# A minibinder for a Cytomitobacter guanylate kinase-like domain

The surface we are looking at belongs to a guanylate kinase-like domain-containing protein from Cytomitobacter. It spans strands and loops bearing aromatic and charged side chains, and a neighbouring stretch of helix and loop rich in arginine and methionine. A 70-residue helical minibinder covers it.

The target's sequence is: MISMKKIVVLVGPSGSGKTSLANALSSKGFYKPVTCTTRCKRHNEKNGIDYFFISEEEFINKKYNQELVDYDYVFGTWYGVERAEFQKNDSNIVMPATFKGVSNLKSHFDNVRSVFLNPPNENVLMERMRERMMCEKLINDRILNIRDEMRNMEKCDYVISTDQDLDASCTDLERILCLKNF

The starting binder's sequence is: NIKDDAEKAFKRLEEEGASLDRDTFDEMMEIFNEAYKEAKENGNEKEIEKYESFMRVLLERYLVYEEYHE

Predicted structure:
Amino acid sequence: MISMKKIVVLVGPSGSGKTSLANALSSKGFYKPVTCTTRCKRHNEKNGIDYFFISEEEFINKKYNQELVDYDYVFGTWYGVERAEFQKNDSNIVMPATFKGVSNLKSHFDNVRSVFLNPPNENVLMERMRERMMCEKLINDRILNIRDEMRNMEKCDYVISTDQDLDASCTDLERILCLKNF
Amino acid sequence: NIKDDAEKAFKRLEEEGASLDRDTFDEMMEIFNEAYKEAKENGNEKEIEKYESFMRVLLERYLVYEEYHE
């Protein structure tokens, strides 16, 4: 049996590229757990790949039976990830999560590593938002929320930049995880 | 007109809950941007506040989508 499998949890403010990086890493041999949701499946989505699309009754049953290691209820929709998703194979695991989700996962598993995705500077983020919306008050409020979320950076096990090409971020993460002692 | 389009888009937003994708966000935000721009040009403070609130609700719903899909 090889050394311990790592569970890599990507944390960072909205716009930091958590899901994009998780998807890129899954193409490099990481397993990305499939989330359960109670929202309706979209036409271009596949059950068991994009999500497990389940009923609210099924979700509540999983919650009651302690089958979910993390879950949230947001705007009328449940999202959660099953313990079984972390036991499907021997691959290292990568998933996006909230900082609260890191604590939940660490309470269930020993080999969880949190990686904070340090986003581009505020000027870049503001310009990206201005391309999509006109209200400066809303953009400024968003920047303040991002600043608050940045406080979690010092609480994570590792930090990488996402102010670079996606491949470079993948390389940085793989390098960090390879620096563990033999 | 732009005001009617914005009211219809917001009603649709309220009915869809948390199931918002990037294309739907871009479509609705464009409508709200146009209504907001007209309200600002006319100096209509009540309409400015209304469309700002529409944009805020849309953004909040999109941020949930982005957290779980992107």
């Amino acid at each position: 049996m090889i050394s311990m499998k790592k569970i890599v949890v990507l944390v960072g403010p909205s716009g930091s590229g958590k899901t994009s990086l998780a998807n890129a890493l899954s193409s490099k041999g990481f397993y990305k757990p499939v989330t359960c949701t109670t929202r309706c499946k979209r036409h271009n989505e596949k059950n068991g790949i994009d999500y497990f699309f389940i009923s609210e009754e099924e979700f509540i049953n999983k919650k009651y039976n302690q089958e979910l290691v993390d879950y949230d209820y947001v705007f009328g929709t449940w999202y959660g990830v099953e313990r079984a998703e972390f036991q499907k194979n021997d691959s290292n695991i990568v998933m996006p999560a909230t900082f609260k989700g890191v604590s939940n996962l660490k309470s269930h598993f020993d080999n969880v590593r949190s990686v904070f995705l340090n986003p581009p500077n505020e000027n870049v983020l503001m310009e990206r938002m201005r391309e999509r919306m006109m209200c400066e008050k809303l953009i400024n409020d968003r920047i303040l929320n991002i600043r608050d979320e940045m406080r979690n950076m010092e609480k994570c096990d590792y930090v990488i930049s996402t102010d670079q090409d996606l491949d470079a971020s993948c390389t940085d993460l793989e390098r960090i995880l390879c620096l563990k002692n033999f | 007109n732009i005001k009617d389009d914005a009211e219809k888009a917001f009603k649709r937003l309220e009915e869809e809950g948390a199931s918002l994708d990037r294309d739907t966000f871009d479509e609705m935000m464009e409508i709200f941007n146009e209504a907001y721009k007209e309200a600002k040009e006319n100096g209509n403070e009540k309409e400015i506040e209304k469309y700002e609130s529409f944009m805020r609700v849309l953004l909040e719903r999109y941020l949930v989508y982005e957290e779980y899909h992107e």

All structures and changes in binding here come from computation, not experiment. Each variant is built on the best design so far, its parent, and compared with it. Replacements are always in the binder.

## The loops and helices facing the target

We begin with glutamate in place of Ala18 and glutamine in place of Glu70. The modelled interface deteriorates sharply. In the parent, Ala18 rests against the target's Phe75, while Glu70 only grazes its Thr19 and Ser20. The variant has no reliable pose. A larger, charged residue may fit poorly beside that ring, but the two effects cannot be separated.

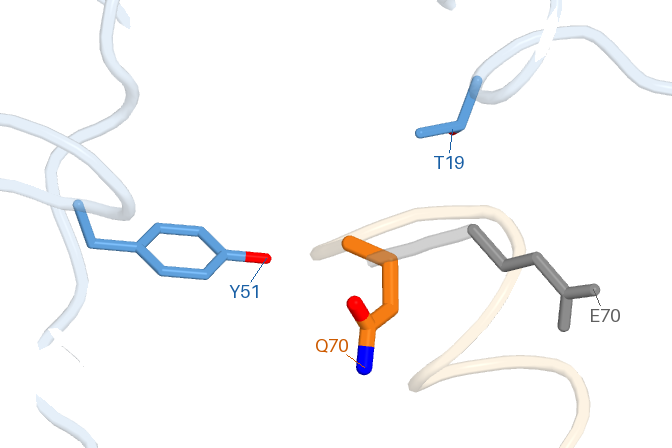
Glutamine (orange) in place of Glu70 (gray), overlaid on the parent's pose, with target residues Thr19 and Tyr51 (blue). Throughout, dashed lines are the polar contacts of just the one model drawn; only those that persist from model to model count as bonds in the text.

Next come lysine in place of Glu52 and glutamate in place of Val64, and the deterioration is again large. Glu52 forms a salt bridge with the target's Lys137, and Val64 sits against its Val74 and Phe75. The new pose is uncertain, but charge repulsion at one site and a charge against nonpolar groups at the other are both plausible costs.

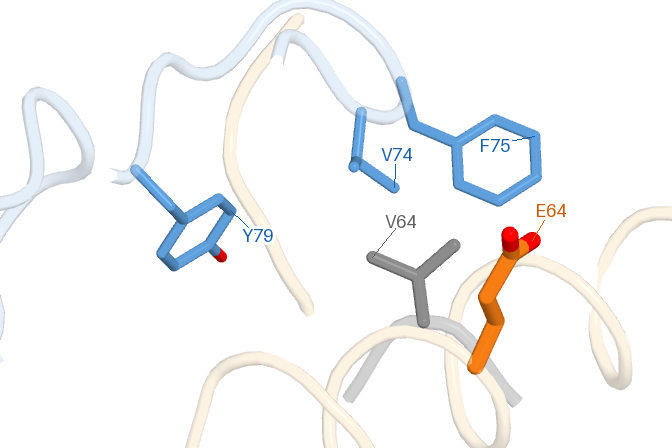
Glutamate in place of Val64, with the target's Val74, Phe75 and Tyr79.

With tyrosine in place of Asn33 and leucine in place of Arg56, the modelled interface deteriorates badly. The parent's Asn33 hydrogen-bonds to the target backbone at Arg132 and Met134, and Arg56 pairs with the target's Asp141. No dependable pose emerges. Leucine cannot form that salt bridge, and tyrosine may be too bulky, so either could contribute.

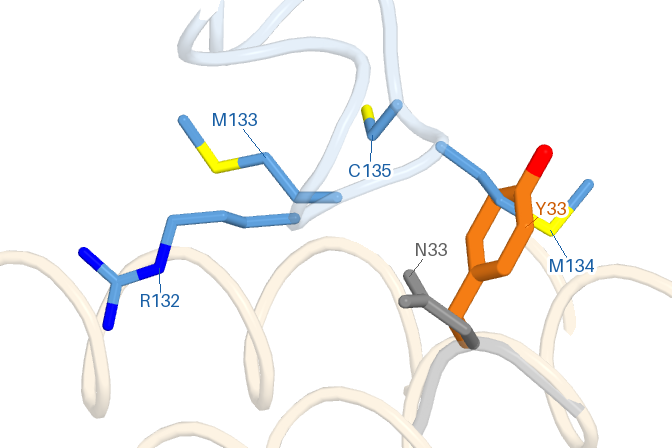
Tyrosine in place of Asn33, overlaid on the parent's pose, with target residues Arg132 to Cys135.

Threonine in place of Asp21, together with tyrosine in place of Asp26, makes the modelled interface deteriorate. The aspartates form salt bridges with the target's Arg42 and Arg132, respectively. Thr21 finds no steady partner, while Tyr26 lies against the target's Arg128 and Arg132. The pose shifts and other second-helix contacts disappear, suggesting that this packing is a poor exchange for two charge pairs.

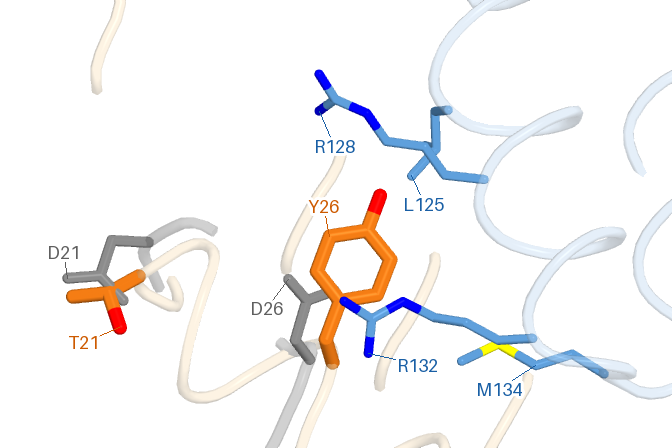
Tyrosine in place of Asp26 and threonine in place of Asp21, with the parent overlaid on the new pose beside the target's Leu125, Arg128, Arg132 and Met134.

Now take aspartate in place of Ser19 and leucine in place of Glu67. The modelled interface improves, and this variant becomes the parent. Asp19 keeps serine's backbone hydrogen bond to the target's Arg42, adding a salt bridge to its Arg39 and hydrogen bonds to its Tyr51 and Tyr79. A carboxylate suits these donors well. Leu67 trades a salt bridge with the target's Lys18 for packing against its Ala97 and Thr98. Either replacement could drive the gain.

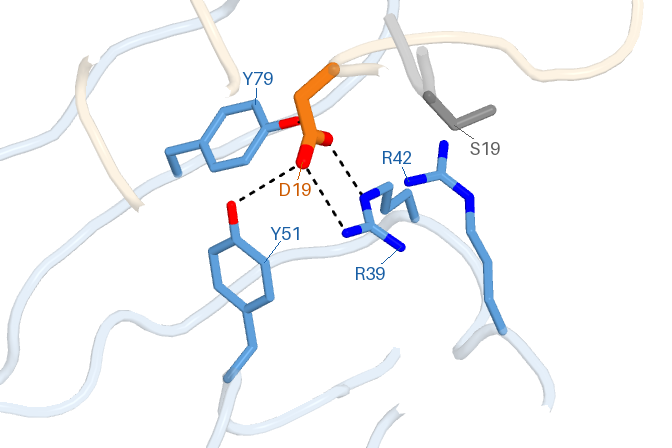
Aspartate in place of Ser19, with the target's Arg39, Arg42, Tyr51 and Tyr79.

## The C-terminus and the flanking charges

Glutamine in place of Glu70 returns, this time alone, and the modelled interface improves. This last residue exchanges a backbone hydrogen bond to the target's Thr19 for one to its Lys32, and nestles against Lys32, Pro33 and Val34. A neutral amide may settle there more easily. We carry it forward. The result also casts suspicion on Glu18 in the first variant, although the parent differs.

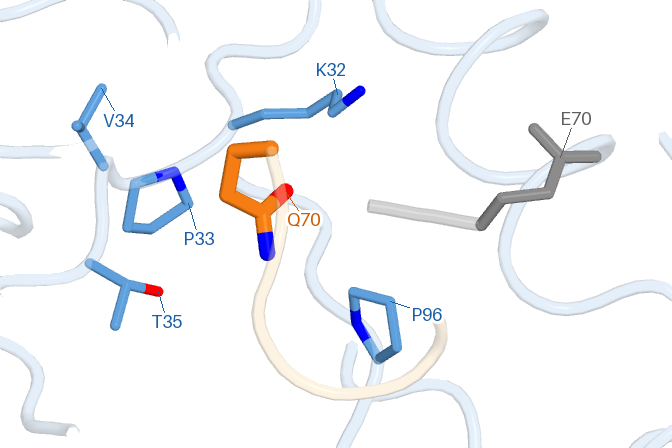
Glutamine in place of Glu70, with the parent overlaid on the new pose beside the target's Lys32 to Thr35 and Pro96.

Aspartate in place of Glu16 and glutamine in place of Glu52 bring a deterioration. Asp16 retains the salt bridge to the target's Arg42 but loses the backbone hydrogen bond. Gln52 still touches the target's Cys135 but no longer engages its Lys137. Each gives up an interaction, and both may matter.

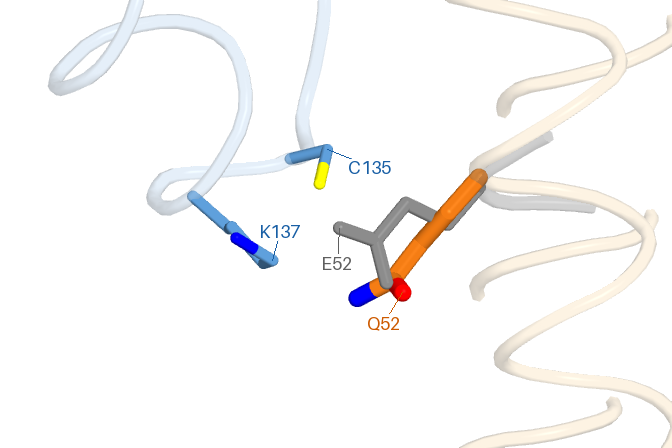
Glutamine in place of Glu52, with the target's Cys135 and Lys137.

With glutamate in place of Tyr62, the modelled interface deteriorates. Tyrosine has no steady target contact, whereas glutamate bridges to the target's Arg132 and Arg142. However, the binder's Asp26 loses its own bridge to Arg132. The acids may compete, or the ring may support the binder's fold; the contacts do not settle it.

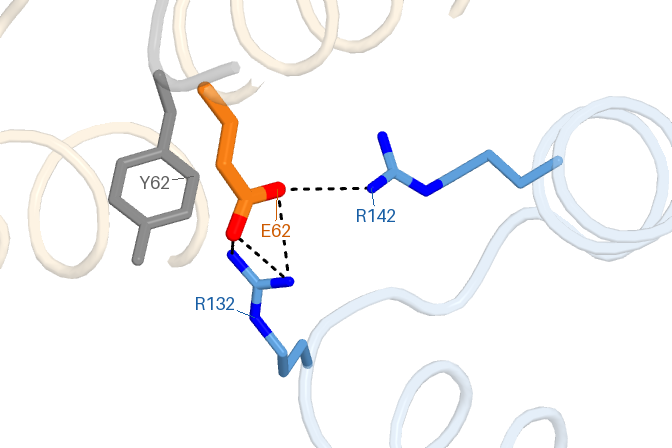
Glutamate in place of Tyr62, with the target's Arg132 and Arg142.

For glutamate in place of Arg22 and phenylalanine in place of Glu52, the result is an improvement, and both pass into the parent. Arg22 puts a positive charge beside the target's Arg132; Glu22 makes a salt bridge there instead. Phe52 gives up the bridge to the target's Lys137 but packs against its Cys135, Lys137 and Leu138. The binder's Phe25 and Met29 also gain nonpolar contacts. Relieved repulsion and broader packing could each help.

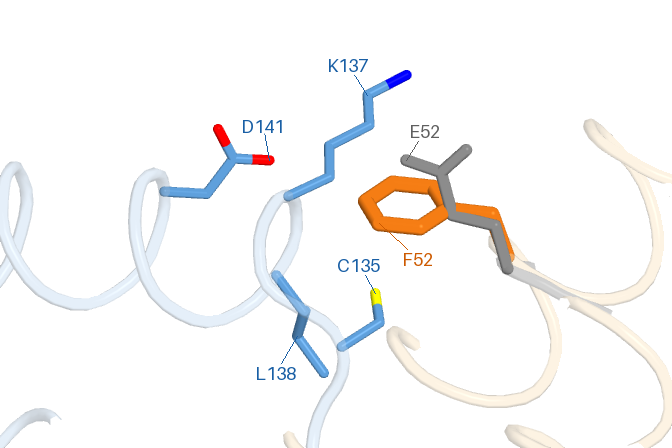
Phenylalanine in place of Glu52, with the target's Cys135, Lys137, Leu138 and Asp141.

Tryptophan in place of His69 causes a large deterioration of the modelled interface. Histidine hydrogen-bonds to the target's Asp50 and leans on its Tyr51. Tryptophan touches a wider area, including the target's Thr35, Asp72 and Tyr79, but the binder's Glu16, Ala18 and Asp19 all lose contacts. The bigger ring seems to disturb that neighbouring network.

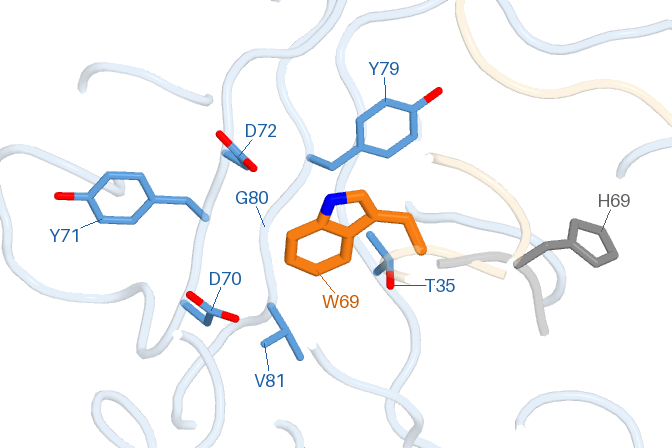
Tryptophan in place of His69, with the parent overlaid on the new pose beside target residues including Thr35, Asp72 and Tyr79.

## Around the target's methionine loop and Phe75

When we put methionine in place of Asn33, the modelled interface deteriorates. Both side chains touch the target's Cys135, but only asparagine hydrogen-bonds to the backbone of its Met133. The binder's Phe25 and Met29 lose some packing too. Even beside this nonpolar loop, a small polar anchor appears useful.

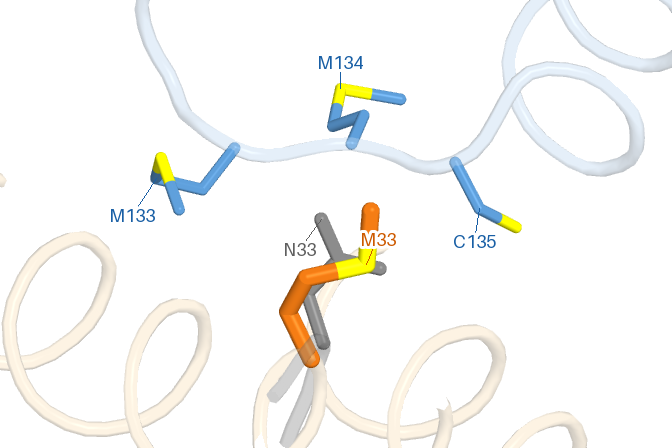
Methionine in place of Asn33, with the target's Met133, Met134 and Cys135.

Leucine in place of Glu60 also makes the modelled interface deteriorate. Old and new side chains both lie against the target's Phe75, while the binder's Leu59 loses touch with the target's Met134. The contacts offer no clear explanation.

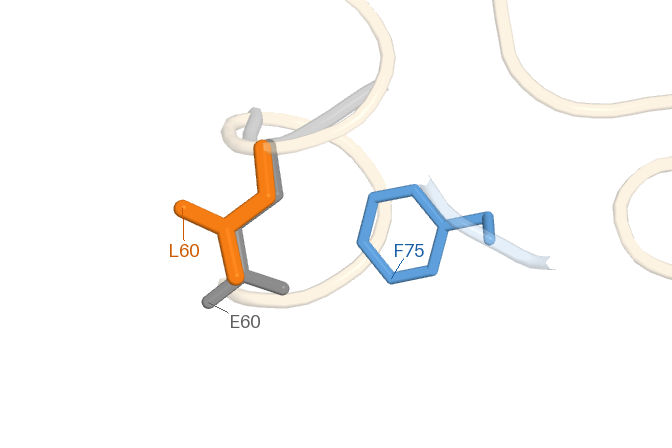
Leucine in place of Glu60, with the target's Phe75.

With glutamate in place of both Tyr36 and Met55, the deterioration is severe. The original residues pack against the target's Cys135, which the glutamates scarcely reach, and the binder's Asn33 loses that contact as well. Two carboxylates probably make a poor cover for this nonpolar spot, though their shares of the loss are unknown.

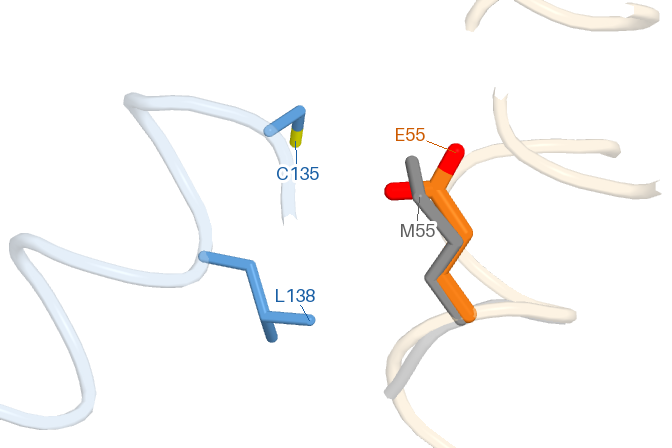
Glutamate in place of Met55, with the target's Cys135 and Leu138.

Tyrosine in place of Phe52 leaves the modelled interface essentially level, so phenylalanine stays. The ring keeps its contacts with the target's Cys135, Lys137 and Leu138, and the hydroxyl adds a hydrogen bond to its Asp141. That bond may merely repay the cost of shedding water.

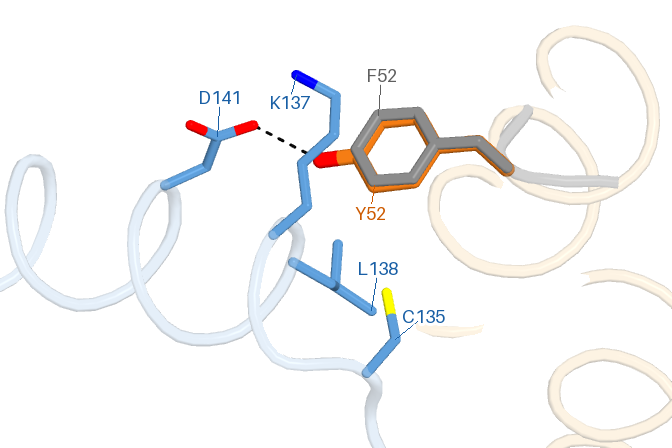
Tyrosine in place of Phe52, with the target's Cys135, Lys137, Leu138 and Asp141.

Now consider arginine in place of Asp26 and asparagine in place of Met29. The modelled interface deteriorates steeply. Arg26 loses the salt bridge to the target's Arg132 and finds no lasting contact. Asn29 hydrogen-bonds to the target backbone but gives up methionine's packing against Met133, Met134 and Leu138. The new bonds apparently cannot offset the combined losses.

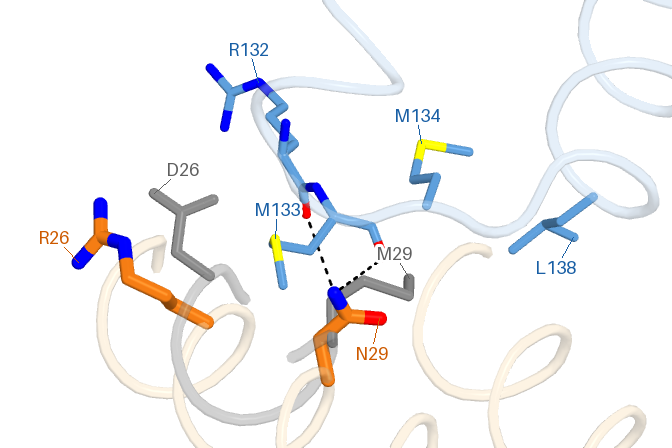
Asparagine in place of Met29 and arginine in place of Asp26, with the target's Arg132, Met133, Met134 and Leu138.

## Around the target's Tyr79

Isoleucine in place of Asp19, with threonine in place of Glu66, gives a deterioration. Isoleucine only rests against the target's Arg42, without aspartate's bonds to its Arg39, Tyr51 and Tyr79. Thr66 loses glutamate's hydrogen bond to the target's Ser14 and just brushes its Thr19. Lost polar interactions at either site could be responsible.

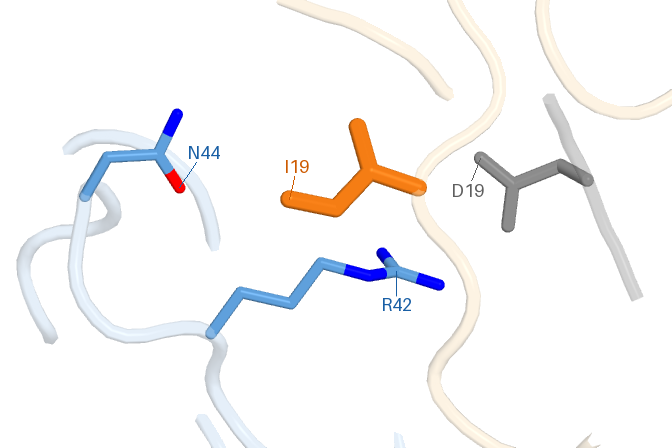
Isoleucine in place of Asp19, with the parent overlaid on the new pose beside the target's Arg42 and Asn44.

With glycine in place of Tyr68, the modelled interface deteriorates greatly. Tyrosine hydrogen-bonds to the target's Asp72 and Thr35, the latter through the backbone, and packs against its Tyr79. Glycine holds no steady contact. Removing the ring probably leaves a gap, and glycine may also loosen the helix end.

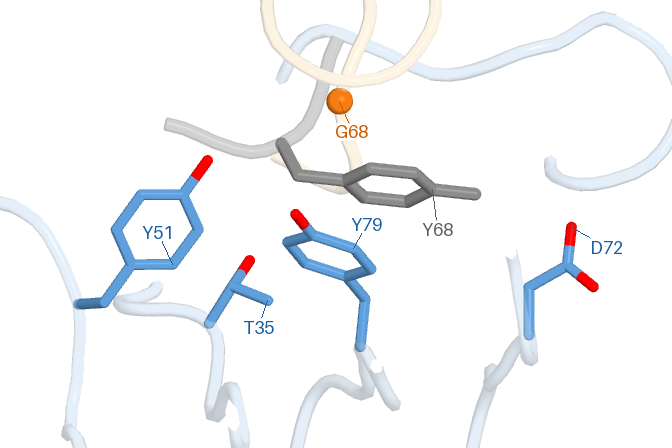
Glycine in place of Tyr68, with the target's Thr35, Tyr51, Asp72 and Tyr79.

## The whole interface

The best design carries five replacements: Asp19, Glu22, Phe52, Leu67 and Gln70. Its modelled interface is confidently placed and greatly improved over the start.

Its sequence is: NIKDDAEKAFKRLEEEGADLDEDTFDEMMEIFNEAYKEAKENGNEKEIEKYFSFMRVLLERYLVYELYHQ

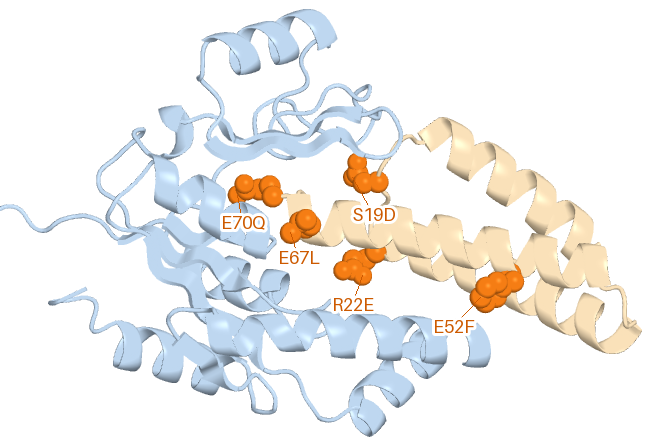
The final complex, with the target pale blue, the binder pale orange and the side chains that differ from the start as orange spheres.

So what does this target want? The predictions favor acids facing its arginines: binder positions 16 and 19 at Arg42 and Arg39, and 22 and 26 at Arg132. Around the target's Met133 to Leu138, they favor nonpolar cover from the binder's Met29, Tyr36 and Met55, an aromatic ring at 52, and a hydrogen-bonding Asn33. Toward the binder's C-terminus, they favor Val64 and Leu67 for packing, Glu66, Tyr68 and His69 for hydrogen bonds, and neutral glutamine at 70. Many of these preferences rest on paired replacements; the most direct evidence is at 33, 52, 68, 69 and 70.

The predictions argue against positive charge beside the target's Arg132, acids on its nonpolar patches, tryptophan at binder position 69 and glycine at 68. They also favor keeping the binder's Glu60 and Tyr62, and protecting the existing network over adding a contact that disrupts it.